# Designing a minibinder against a HEPN AbiU2-like domain

The target was a HEPN AbiU2-like domain-containing protein from an unclassified Methylophaga.

Target sequence: MSKQLAPYPEKLARCMVNYQFLEEGLRFCLYRCHTLIQLRILSSLPYEVPLKTIDESSLPRLIELFKPFSRNESLIQKLRLVNNHRDSLAHDGGLIQTGDNKAENEKAQEAFLVEAEECAAMIKEEAVFIDQQLIQEYRRLKQSNALPEIDIIPPL

Starting binder sequence: MSDDDEASFVNPPSSSLLQKMMDRLMKSLGLDPEELFQEIFDDIEEDDGFRSLFRRIFIYLLRK

This is the structural model for those sequences.
């Protein structure tokens, strides 16, 4: 009858904000992992952080780029699950506006949102953990007068 | 129903919806939205996108 946009667009917007947060969280983690490598290897070999690849990759590529750096397999599995949800929303999101399955689709979107928020919390903790490893190594090298000349502040 | 419809449907949310969704995200992460936005909003230009905002949030986490 009349077109109402209130409840469905809000849940979809919440999901999309979480997916964007996951992308930038993975980019942050990758920057820090590569900066840690750079910190350790510069005394022997030149090393550049692959900024363009990290900046230009989408969520599924970022997950696969990050996997070799992570010992947290539950995080990797959760990220892949959430990316499958993201793909599903990209293909089926319009059905909620027009379809007879509105209640089922809203229930699925609420479940996707819960998983995305859990994953966002996991990414926040992973980013903090990786950064602590980098800072610890930075301090170790500084105390040993072995610190290479690099800027460990992540780019904006 | 297509990827084009989904992409058009989510682009672009209003600034009030964005702020509401950002507040909810930050609360779900255990962050204080008022403290966080005071720390980063003074330096944010109006047309900064989600990428810039999220990068600042992660850099803020370094300071904690």
């Amino acid at each position: 009858m009349s077109k109402q946009l209130a409840p469905y667009p809000e849940k979809l917007a919440r999901c999309m904000v979480n997916y964007q947060f996951l992308e930038e969280g993975l980019r942050f983690c990758l920057y820090r992992c590569h900066t840690l490598i750079q910190l350790r290897i510069l005394s022997s070999l030149p090393y550049e952080v692959p900024l363009k690849t990290i900046d230009e990759s989408s969520l599924p590529r970022l997950i696969e780029l990050f996997k070799p750096f992570s010992r947290n397999e539950s995080l990797i599995q959760k990220l892949r699950l959430v990316n499958n949800h993201r793909d599903s929303l990209a293909h089926d999101g319009g059905l909620i506006q027009t379809g007879d399955n509105k209640a089922e689709n809203e229930k699925a979107q609420e479940a996707f949102l819960v998983e995305a928020e859990e994953c966002a919390a996991m990414i926040k903790e992973e980013a903090v953990f990786i950064d602590q490893q980098l800072i610890q190594e930075y301090r170790r090298l500084k105390q040993s007068n072995a610190l290479p000349e690099i800027d460990i502040i992540p780019p904006l | 129903m297509s990827d084009d419809d989904e992409a058009s449907f989510v682009n672009p949310p209003s600034s009030s919806l964005l702020q509401k969704m950002m507040d909810r995200l930050m609360k779900s992460l255990g962050l204080d939205p008022e403290e966080l936005f005071q720390e980063i909003f003074d330096d944010i230009e109006e047309d900064d996108g989600f990428r810039s905002l999220f990068r600042r949030i992660f850099i803020y986490l370094l300071r904690k």

Every structure and binding outcome here was computed, and none was measured.

## The N-terminal loop

Carrying D3S, the first candidate was predicted to bind far more firmly than its parent, the best design so far. Neither side chain at this loop position touched the target steadily. The pose shifted, however, and binder P13 settled against target L12, A13 and M16, so the benefit was presumably indirect. D3S was carried forward.

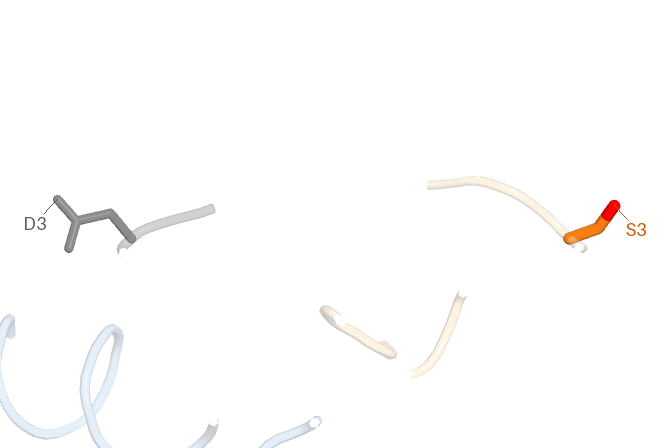
D3S with the old binder laid onto the new pose and no target residue near enough to draw; close-ups show old side chains in gray, new ones in orange and target residues in blue. Here and below, any dashes link polar atoms that lie close in one sampled model; the text counts only contacts that most of the models share.

## Helix 3 and the central patch

With L25D+R55N, binding was predicted to be far worse, and no reliable pose emerged. In the parent, L25 of helix 1 lay against target V17 and F21, while R55 of helix 3 formed salt bridges with target E24 and D55 and a hydrogen bond with Y31. Burying a carboxylate or losing the positive charge could each have been costly. The pair was discarded.

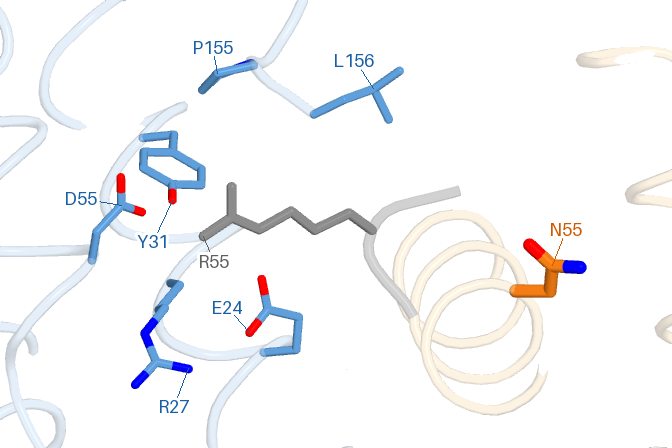
R55N laid onto the parent's pose, with target E24, R27, Y31, D55, P155 and L156.

F50I was a probable impairment and was also dropped. The binder's phenylalanine had rested on target M16, V17 and Q20, whereas isoleucine made no lasting contact, perhaps because it was too short. Binder R55 also lost its salt bridges.

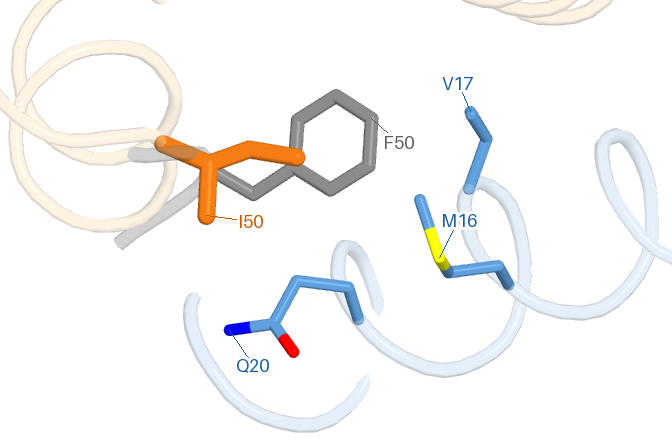
F50I with target M16, V17 and Q20.

L31K+F54L was flagged as probably far looser than the parent and was rejected. Binder L31, in a loop, had no steady contact, but F54 had covered target Q20, F21 and E24. Losing that ring was the likelier cause, although the candidate had no dependable pose and neither mutation was tested alone.

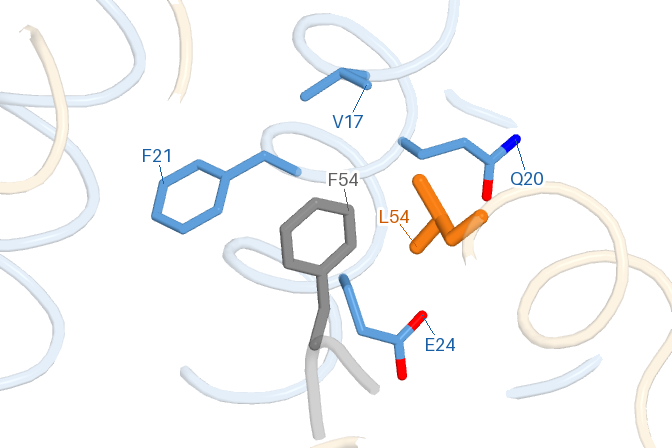
F54L laid onto the parent's pose, with target V17, Q20, F21 and E24.

L61V+L62V was expected to strengthen the complex. At the end of helix 3, V61 kept the leucine's contact with target K124. V62 retained target F28 and D131 and exchanged P154 for A127 and V128. Shorter side chains may have seated the helix more snugly, though their separate contributions were unknown. Both joined D3S in the new parent.

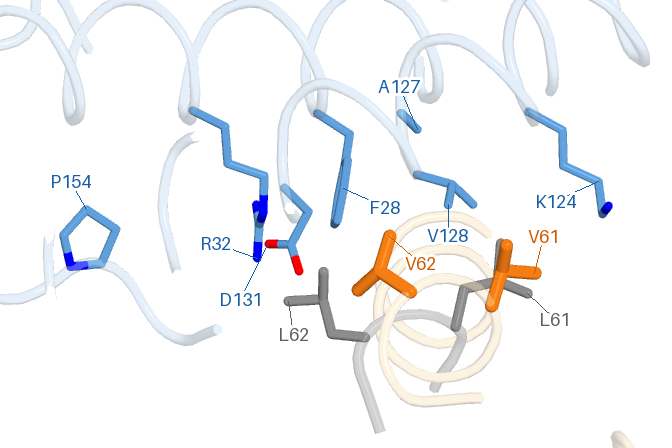
L61V+L62V with target F28, R32, K124, A127, V128, D131 and P154.

For R51L, the prediction was much weaker binding than the parent's. Despite lying near the like charge of target R27, the binder's arginine had formed salt bridges with target E24 and D55 and a hydrogen bond to the D55 backbone. Leucine only grazed target Q20 and E24, and the pose moved. This acidic patch apparently called for a long, positive side chain, and R51 stayed.

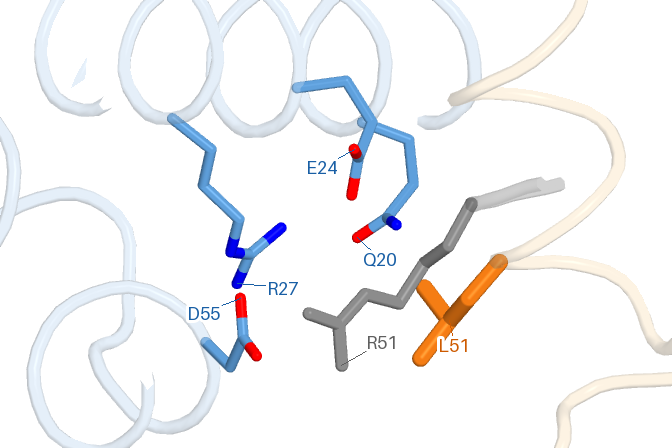
R51L with target Q20, E24, R27 and D55.

## The facing surfaces of helices 1 and 3

Carrying M21F+R24Y in helix 1, the binder was predicted to attach less firmly. Its new phenylalanine touched target A13, R14 and V17, as methionine had. The tyrosine replaced a salt bridge to target E117 with hydrogen bonds to N18 and E117. The pose shifted, and binder L17 lost target P9, E10 and A13, suggesting that one or both rings displaced the helix. Neither was kept.

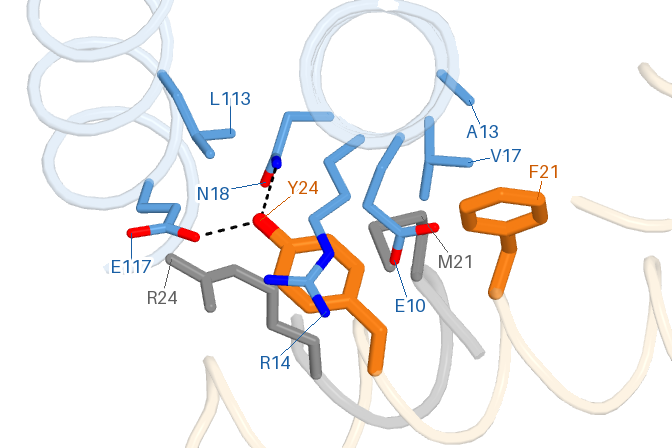
M21F+R24Y with target E10, A13, R14, V17, N18, L113 and E117.

With M22S+F58D, the binder was expected to bind far worse, and it could not be placed with confidence. Binder M22 had only brushed target V17, but F58 had nestled among target F21, E24, G25, F28, I123 and A127. A charge in that largely nonpolar pocket was the more plausible cause, though it was not isolated. The parent stood.

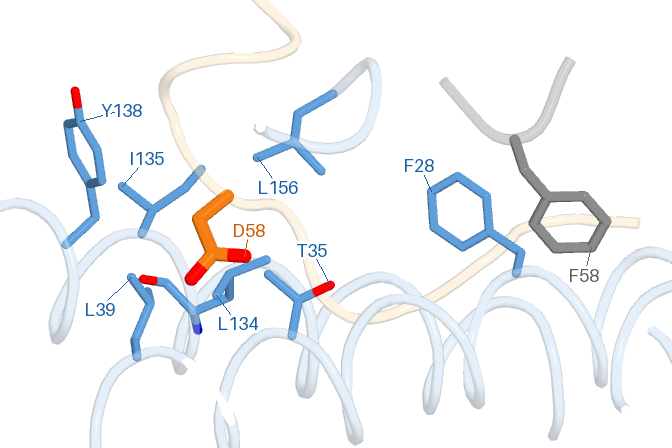
F58D laid onto the parent's pose, with target F28, T35, L39, L134, I135, Y138 and L156.

I57V was a probable wash and was not adopted. Valine packed against target F21, which isoleucine had scarcely reached, but gains elsewhere came with losses, including binder M26 against that same ring. Either branched side chain seemed adequate.

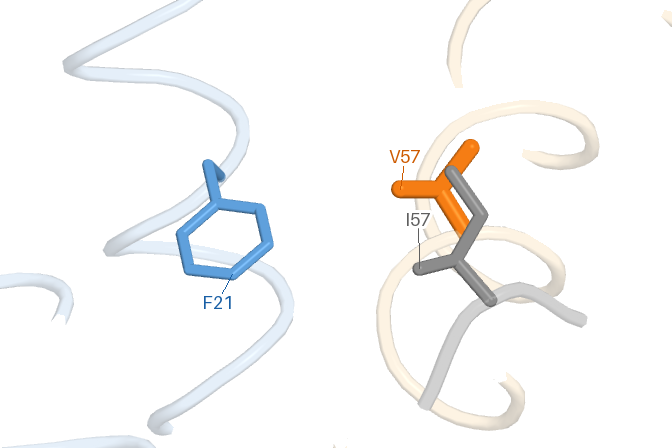
I57V with target F21.

R55A was flagged as probably much looser, so the arginine remained. In this parent it had packed only on target Y31. Alanine touched target E24 instead, the pose shifted, and binder L17 and L18 lost contacts with target P9, E10 and A13. The local packing hardly explained so large an effect, but the salt bridges R55 made in other models suggested that its charge mattered.

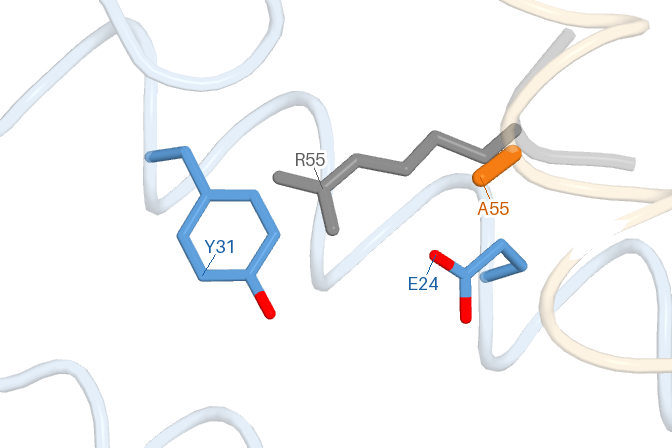
R55A with target E24 and Y31.

M22I was expected to strengthen the complex and was added to the parent. Where methionine had skimmed target V17, isoleucine packed against it, and binder F50 gained contact with target M16. A branched, less flexible side chain probably suited this small hydrophobic surface.

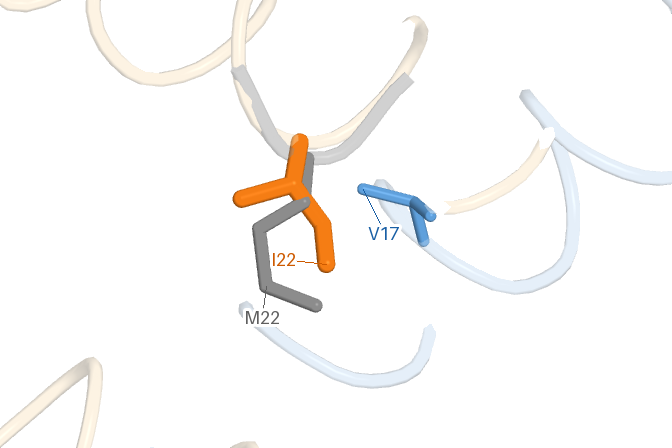
M22I with target V17.

For K20A, predicted binding was essentially unchanged, and the lysine was retained. Alanine gave up the salt bridge to target E10, while binder R55 regained bridges to target E24 and D55. Either the lost bridge contributed little or those gains offset it.

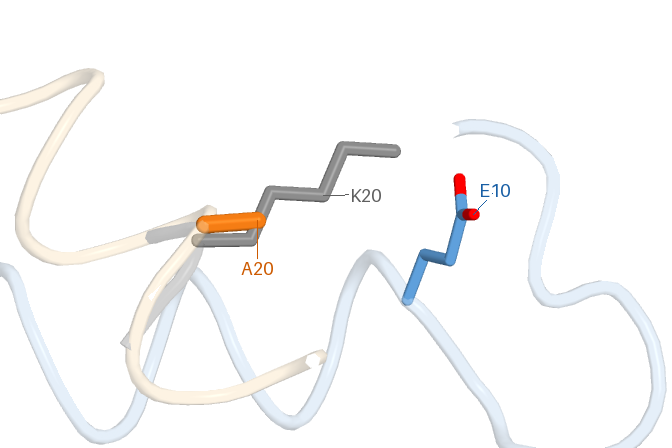
K20A with target E10.

Carrying F50A+I57V, the binder was predicted to hold less firmly, and the pair was set aside. V57 preserved the contact with target F21, but A50 lost target M16 and Q20, and the pose shifted. Because I57V alone had been neutral in an earlier parent and F50I had also hurt, the missing ring was the likely cause.

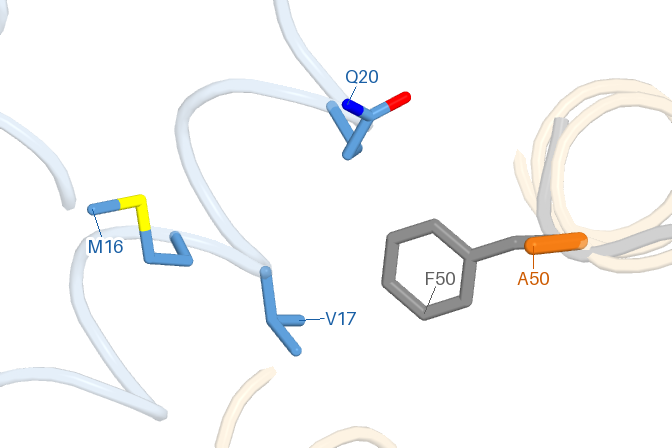
F50A with target M16, V17 and Q20.

## Helix 1 and the loop before it

With L25K, binding was predicted to be far worse. Lysine still lay on target V17 and F21 and added a hydrogen bond to N18, but the pose moved and binder R24 lost its salt bridges to target E110 and E117. Together with the candidate containing L25D, this suggested that the site tolerated neither charge. The leucine stayed.

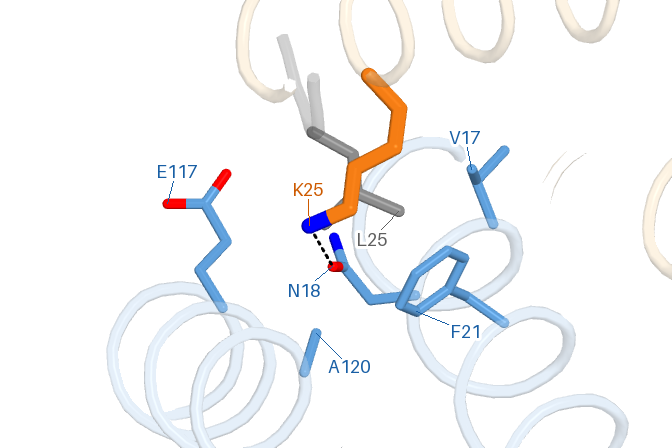
L25K with target V17, N18, F21, E117 and A120.

S2T probably made no difference to binding and was not kept. Neither serine nor threonine in this binder loop made steady contact with the target.

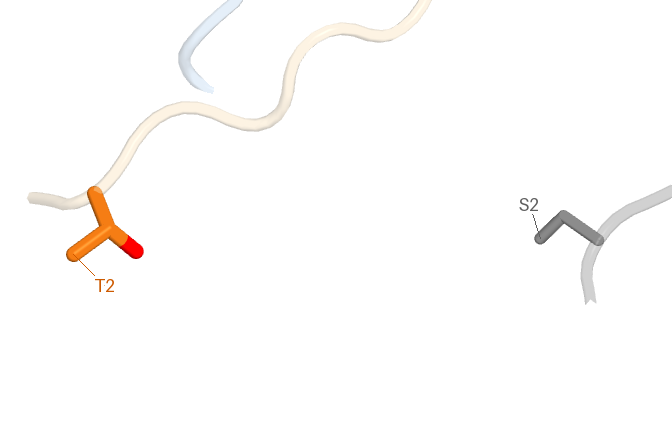
S2T with the old binder laid onto the new pose and no target residue near enough to draw.

L29F was flagged as probably indistinguishable from the parent, which was retained. The ring kept target F21 and A121 and traded A120 for K124, while binder R24 lost its bridge to target E110. The site seemed to accept extra hydrophobic bulk without rewarding it.

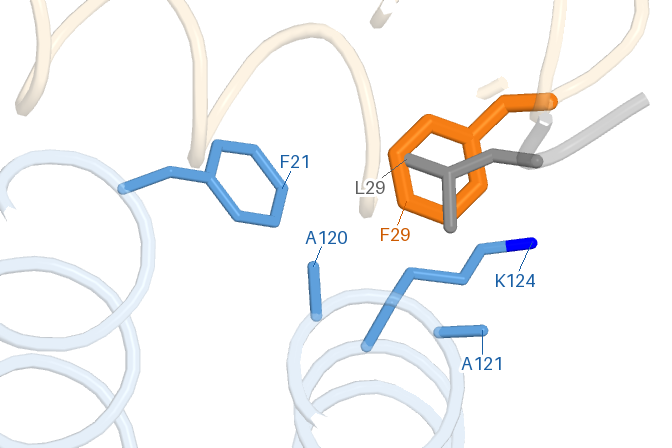
L29F with target F21, A120, A121 and K124.

## What the target asked of a binder

The best design carried D3S+M22I+L61V+L62V. It had a confidently modelled interface and was predicted to bind far better than the starting design.

Final binder sequence: MSSDDEASFVNPPSSSLLQKMIDRLMKSLGLDPEELFQEIFDDIEEDDGFRSLFRRIFIYVVRK

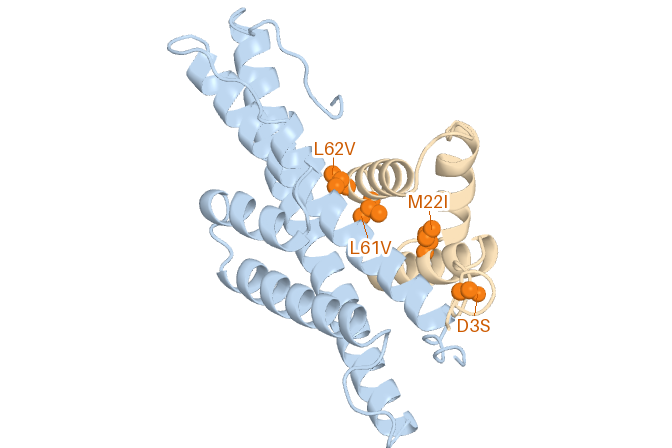
The final complex, with the target in pale blue, the binder in pale orange and the side chains that differ from the start as orange spheres.

The predictions favored a hydrophobic face over target M16, V17, F21 and F28. On the binder, this meant leucine at 25, isoleucine at 22 and phenylalanine at 50, and probably at 54 and 58, which were changed only in pairs. Valines at 61 and 62 were favored together, while 29 and 57 each tolerated another hydrophobic residue.

Beside that face, the predictions favored binder R51 and R55 near target E24 and D55, and possibly R24 near target E110 and E117. Binder K20 appeared dispensable, and serine was preferred to aspartate at 3 despite making no steady contact. The changes to avoid were adding charge to the hydrophobic face, shrinking its aromatic side chains, removing either of those helix 3 arginines, and placing rings at both 21 and 24.